# Side-chain swaps in a minibinder against a KOW domain-containing protein

The target, a KOW domain-containing protein from Gammaproteobacteria: MEKEFYEGNRSKTMPFVINDTVEITFGPAEGKLAVVISIDPNELSMSYLVEQGDGSGDLVIEAKHLKLI

The starting minibinder, 79 residues long: SRYFLHYFRQRAEYIVEKSGGADGERLMELVDLAEKAETPEELLALLPEVEEAAENTKDEIFKVFFRNLARNVRRLIAQ

The target site combines strand residues, including polar N19, acidic D20 and hydrophobic L33, V35 and I37, with helical Y6 and E7 and loop residues such as G8, I18, G53 and I69. The binder meets it with helix 1 (positions 3, 4, 7, 8 and 11) and helix 4 (several positions from 60 to 72). Below, residues belong to the binder unless marked as the target's.

All structures and binding outcomes here are predictions from a modeled interface, not measurements.

## Design 1: F4->L + R71->Q

Problem: How do a smaller hydrophobe in helix 1 and a neutral amide in helix 4 compare with the start?

Solution: The design ranks lower. Originally, F4 makes a backbone hydrogen bond to target N19, while R71 lies against target I37 and forms a salt bridge with target E51. The variant cannot be placed reliably, and neither swap can be blamed alone. The start remains the running best.

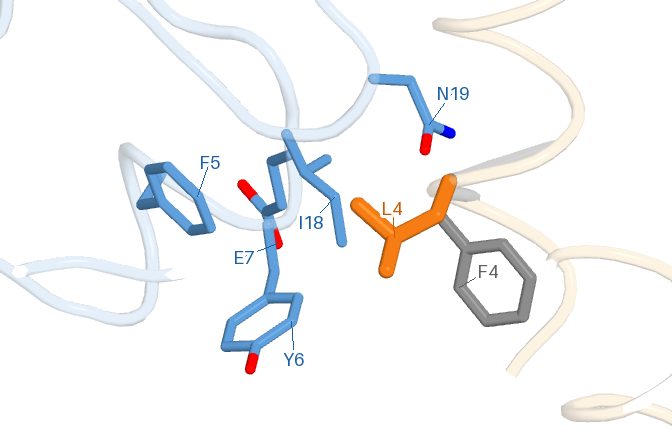
F4->L, overlaid on the earlier pose near target E7, I18 and N19, with the old side chain gray, the new orange and target residues blue. The close-ups each come from a single predicted structure, whose polar contacts are dashed; some don't hold up in repeat predictions, and the text doesn't count them.

## Design 2: Y7->V

Problem: What happens when a helix 1 tyrosine shrinks to valine?

Solution: The swap is predicted to strengthen binding greatly. Tyrosine contacts target G8 and V17 and hydrogen-bonds to target R10 and D20. Valine gives up those bonds and settles against target G8 and I18, while binder I61 gains contact with target I69. A compact side chain may let both helices seat better. This becomes the running best.

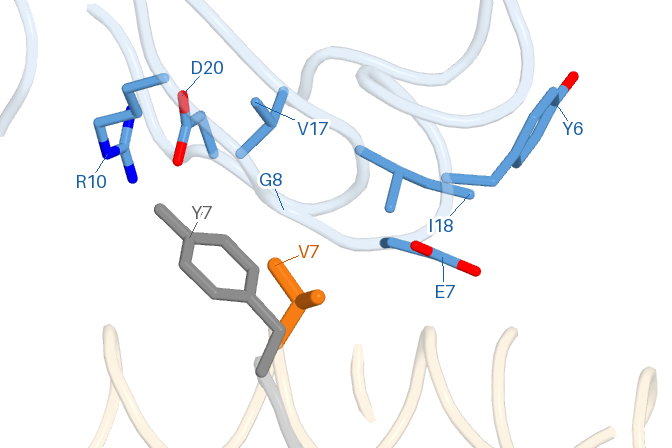
Y7->V among target G8, R10, V17, I18 and D20.

## Design 3: Y3->H + K18->Q

Problem: How does helix 1 fare with a smaller ring and one less lysine?

Solution: The design ranks higher, and both swaps carry forward. H3 keeps tyrosine's contact with target E7 and adds a hydrogen bond to its backbone. Position 18 has no lasting contact in either form. The new bond is a plausible cause, though the swaps are not tested separately.

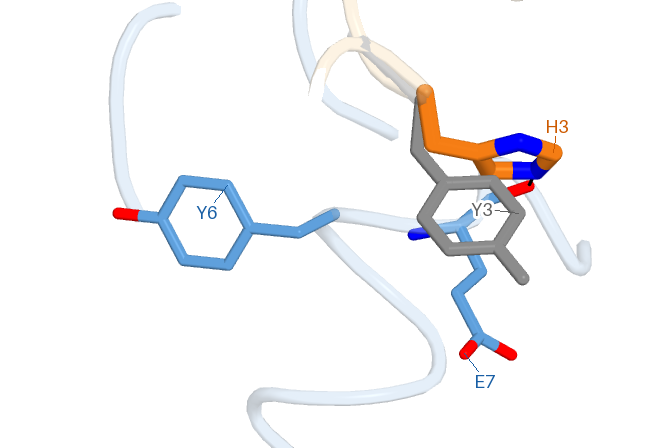
Y3->H beside target Y6 and E7.

## Design 4: Q10->K + Y14->A

Problem: What follows from adding a positive charge and removing a ring in helix 1?

Solution: The pair is expected to enhance affinity and joins the running best. Y14 only grazes target I69, neither new residue engages the target, and H3 loses its backbone bond to target E7. These contacts do not explain the gain.

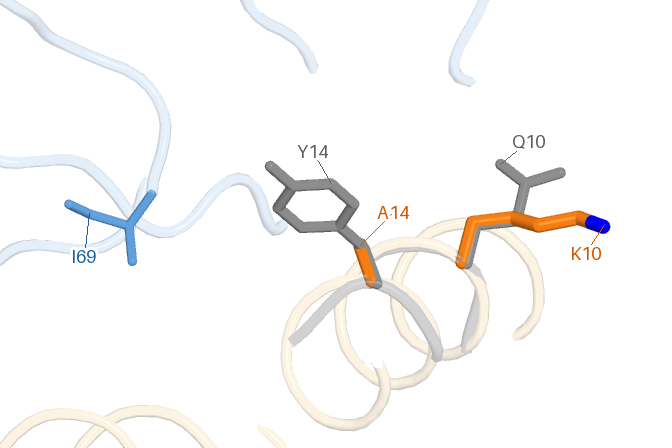
Q10->K + Y14->A, shown with target I69.

## Design 5: R75->A

Problem: Does trimming this helix 4 arginine to alanine matter?

Solution: Predicted binding is about unchanged, and the swap is not kept. R75 only brushes target Y6 and I18, so alanine probably has little to lose by falling out of reach.

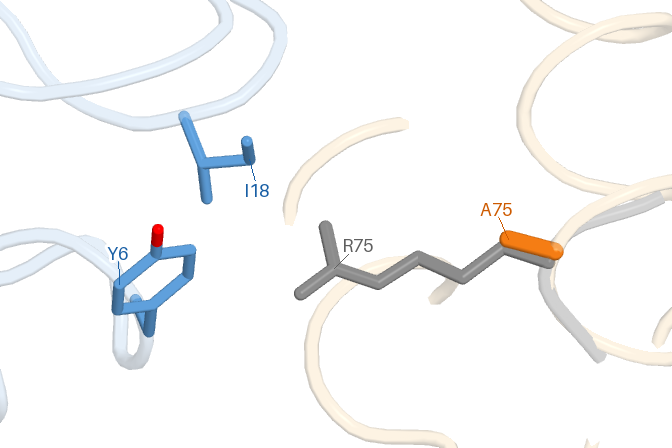
R75->A near target Y6 and I18.

## Design 6: V7->Y + F65->H

Problem: What if tyrosine returns to position 7 while helix 4 takes a more polar ring?

Solution: The design ranks far lower. In the running best, V7 fits against target E7, G8 and I18, and F65 covers target T21. The variant has no dependable placement. Crowding at position 7 would agree with design 2, but H65 may contribute.

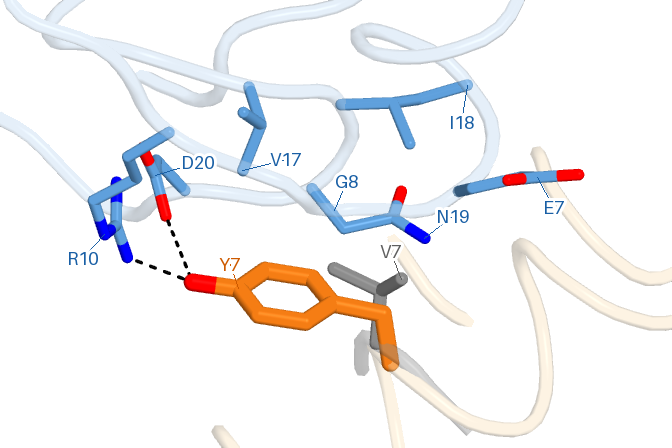
V7->Y among target E7, G8, V17 and I18.

## Design 7: H3->Y + V7->Y

Problem: How does the running best respond to regaining these two starting tyrosines?

Solution: It is predicted to bind far worse. H3 and V7 both touch target E7, whereas the variant's position is uncertain. Both designs that restore Y7 fall sharply, suggesting that its bulk suits this spot poorly.

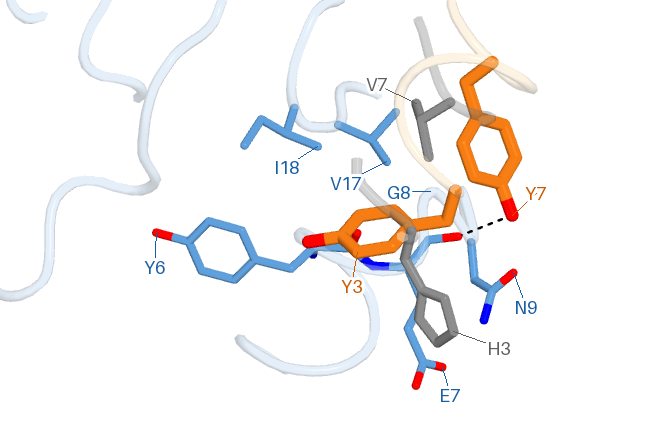
H3->Y + V7->Y near target Y6, E7, G8 and I18.

## Design 8: F4->A + R67->K

Problem: What comes of removing a helix 1 ring and exchanging one basic residue for another in helix 4?

Solution: The rank is about the same, so the running best stands. A4 loses the ring's contact with target I18 but keeps the backbone bond to target N19. K67, like arginine, hydrogen-bonds to the backbone of target G53. Preserving these bonds may matter more than the exact side chains.

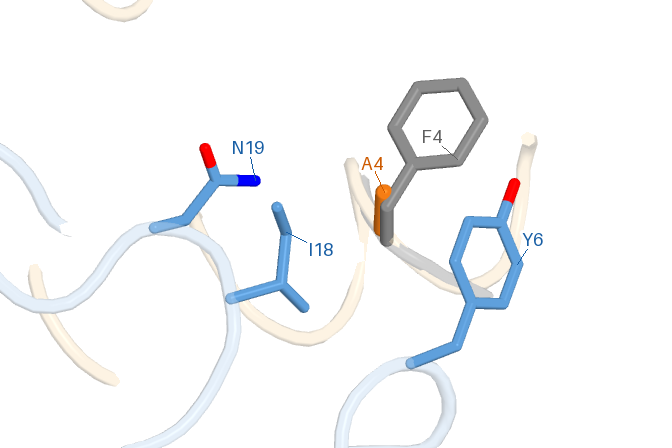
F4->A beside target Y6, I18 and N19.

## Design 9: R67->E + R75->N

Problem: Suppose two helix 4 arginines become an acid and an amide. What changes?

Solution: Affinity is expected to drop sharply. Glutamate cannot donate R67's hydrogen bond to the backbone of target G53, and nearby target D54 may repel it. R11 also loses its salt bridge to target D20, and V7 its contact with target E7. Since position 75 tolerates alanine, R67->E is the likelier cause, though it is not isolated.

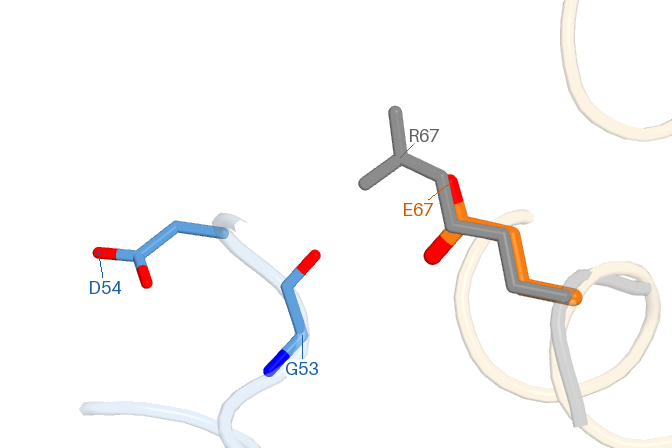
R67->E near target G53 and D54.

## Design 10: H3->K + R71->V

Problem: How does a lysine in helix 1 combine with a valine in helix 4?

Solution: The combination ranks far lower. K3 gains a salt bridge to target E7. However, R71 in the running best hydrogen-bonds to target N19 and rests on target I37, while the short valine merely skims target E51. That loss probably outweighs the new charge pair.

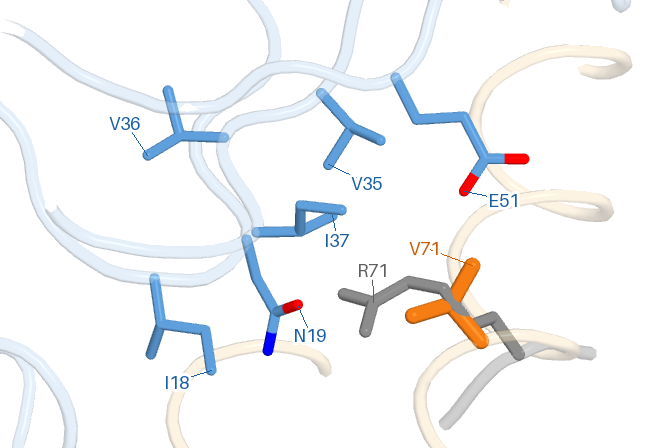
R71->V with target N19, I37 and E51.

## Design 11: R11->Q + F65->Y

Problem: What is the effect of neutralizing position 11 and adding a hydroxyl at 65?

Solution: The swaps are predicted to weaken binding greatly. Although close to positive target R10, R11 pairs with target D20, touches target L68 and hydrogen-bonds to the backbone of target I69. Q11 instead bonds to target D20 and the target I18 backbone, and touches target N19. Y65 still meets target T21, so lost charge and reach at 11 seem the likelier explanation.

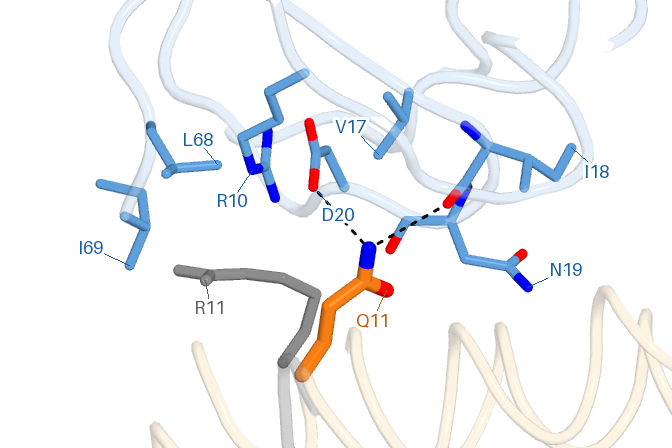
R11->Q among target R10, I18, D20, L68 and I69.

## Design 12: R11->N + R75->Q

Problem: Where does a design rank with an arginine in each contact helix replaced by an amide?

Solution: It ranks lower. N11 hydrogen-bonds to target D20 and the target N19 backbone, but lacks the salt bridge and the reach to target L68 and I69. V7 also loses target E7 and G8, and Q75 stays unengaged. Again, neutral hydrogen bonds appear not to replace what R11 offers.

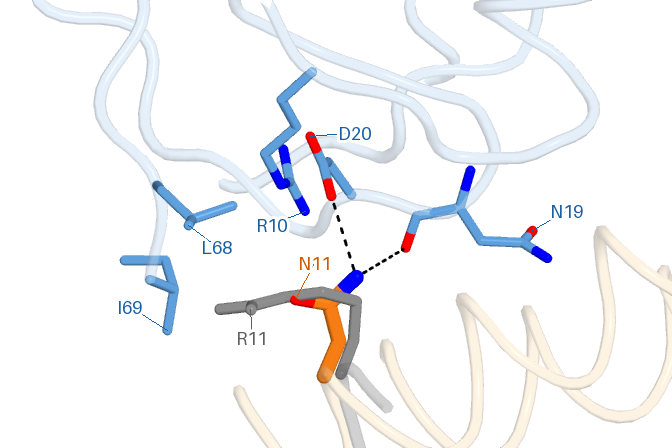
R11->N among target N19, D20, L68 and I69.

## Design 13: I15->L + R71->Q

Problem: What does glutamine at 71 do when paired with a conservative helix 1 swap?

Solution: This design is predicted to bind far worse. Q71 reaches neither target N19 nor target I37. N68 shifts its bond to the backbone of target N19, and R11 loses its salt bridge. L15 forfeits only a faint contact with target I69, which points toward position 71.

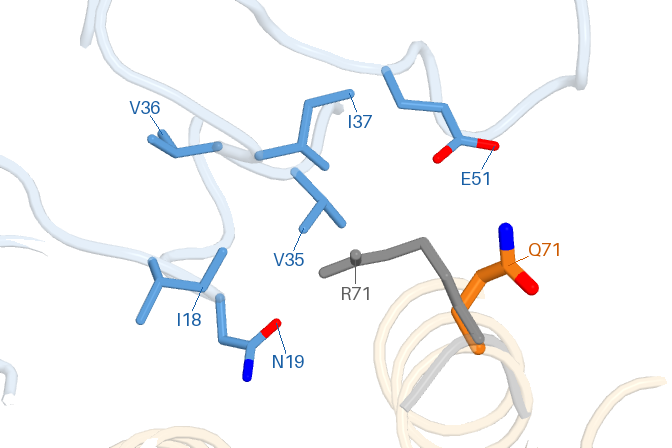
R71->Q near target N19, V35, I37 and E51.

## Design 14: I61->L

Problem: Does moving a side-chain branch in helix 4 make a difference?

Solution: The swap is expected to reduce affinity. L61 keeps target I69 and adds target L33, which E60 now also touches. The contacts do not account for the decline, and more of them need not mean a higher rank.

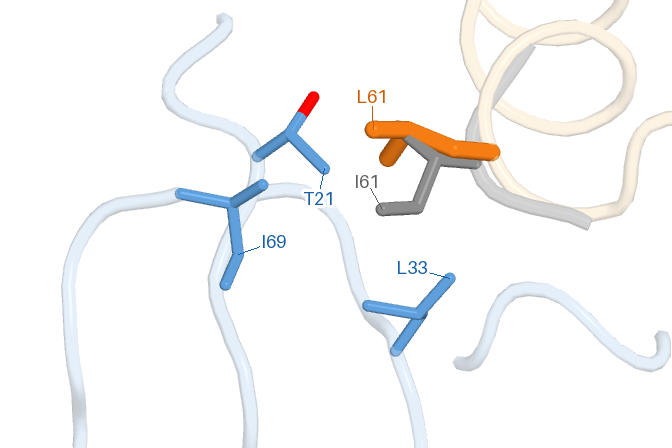
I61->L with target T21, L33 and I69.

## Design 15: F4->L + F8->W

Problem: What if one helix 1 phenylalanine shrinks while another grows?

Solution: The design ranks far lower. L4 touches target E7 and I18 but loses the backbone bond to target N19, against which W8 still rests. Despite some new contacts elsewhere, V7 loses target E7 and I18, and R11 its salt bridge. The larger ring may displace helix 1, although leucine, also present in design 1, could share the blame.

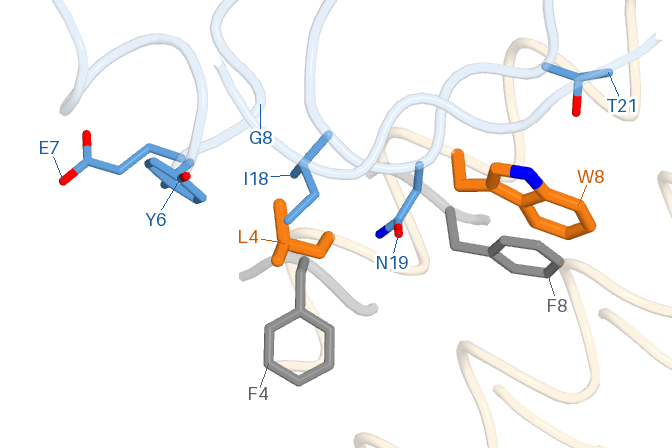
F4->L + F8->W near target E7, I18, N19 and T21.

## Design 16: R71->F + R75->M

Problem: How do hydrophobic side chains fare in place of two helix 4 arginines?

Solution: They are predicted to weaken binding substantially. F71 retains target I37 but cannot hydrogen-bond to target N19. M75 gains packing against target Y6 and I18, yet R11, I61 and F65 lose theirs against target L68, I69 and T21, respectively. Hydrophobic contact alone seems insufficient at 71.

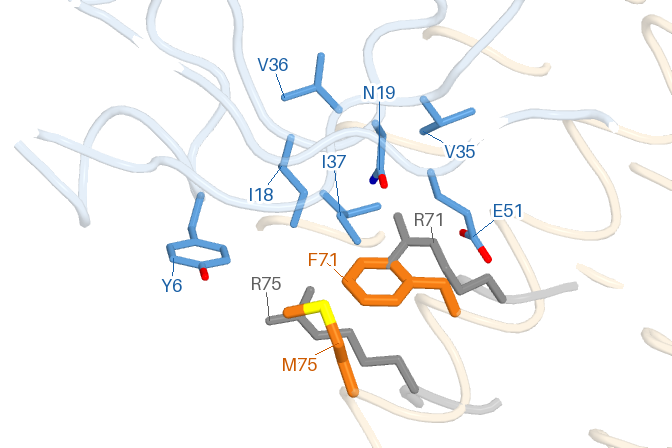
R71->F + R75->M with target Y6, I18, N19 and I37.

## What this target wants from a binder

Design 4 is the best overall. It carries Y3->H + Y7->V + Q10->K + Y14->A + K18->Q and ranks far above the start, with a confidently modeled interface.

Its sequence: SRHFLHVFRKRAEAIVEQSGGADGERLMELVDLAEKAETPEELLALLPEVEEAAENTKDEIFKVFFRNLARNVRRLIAQ

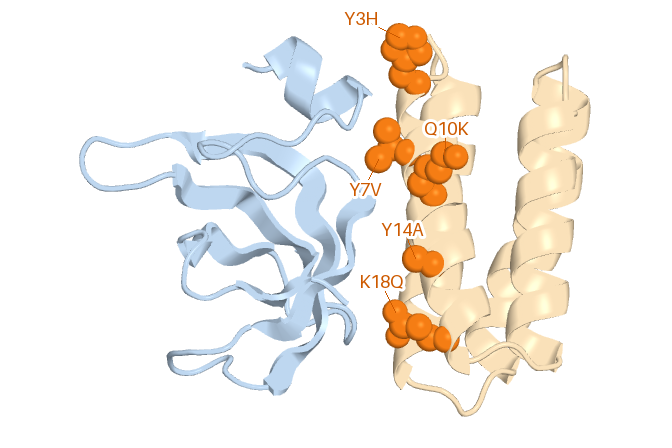
The final complex, with the target pale blue, the binder pale orange and side chains that differ from the start as orange spheres.

The predictions favor a binder that surrounds target N19, with hydrogen bonds from N68, R71, N72 and the backbone at position 4, and with F8 alongside. On helix 1, they favor compact valine at 7, the one isolated gain, and a long, positive arginine at 11 for target D20, L68 and I69. Histidine at 3 fits beside target E7.

On helix 4, they favor a basic hydrogen-bond donor at 67 and arginine at 71, which offers both polar and hydrophobic contact, though these preferences come from paired swaps. I61, V64 and F65 supply nonpolar packing against target I69, L33 and T21.

Alanine appears tolerated at 4 and 75. The predictions argue against tyrosine at 7, amides at 11, leucine at 61, an acid at 67, glutamine or hydrophobes at 71, and leucine at 4 combined with tryptophan at 8.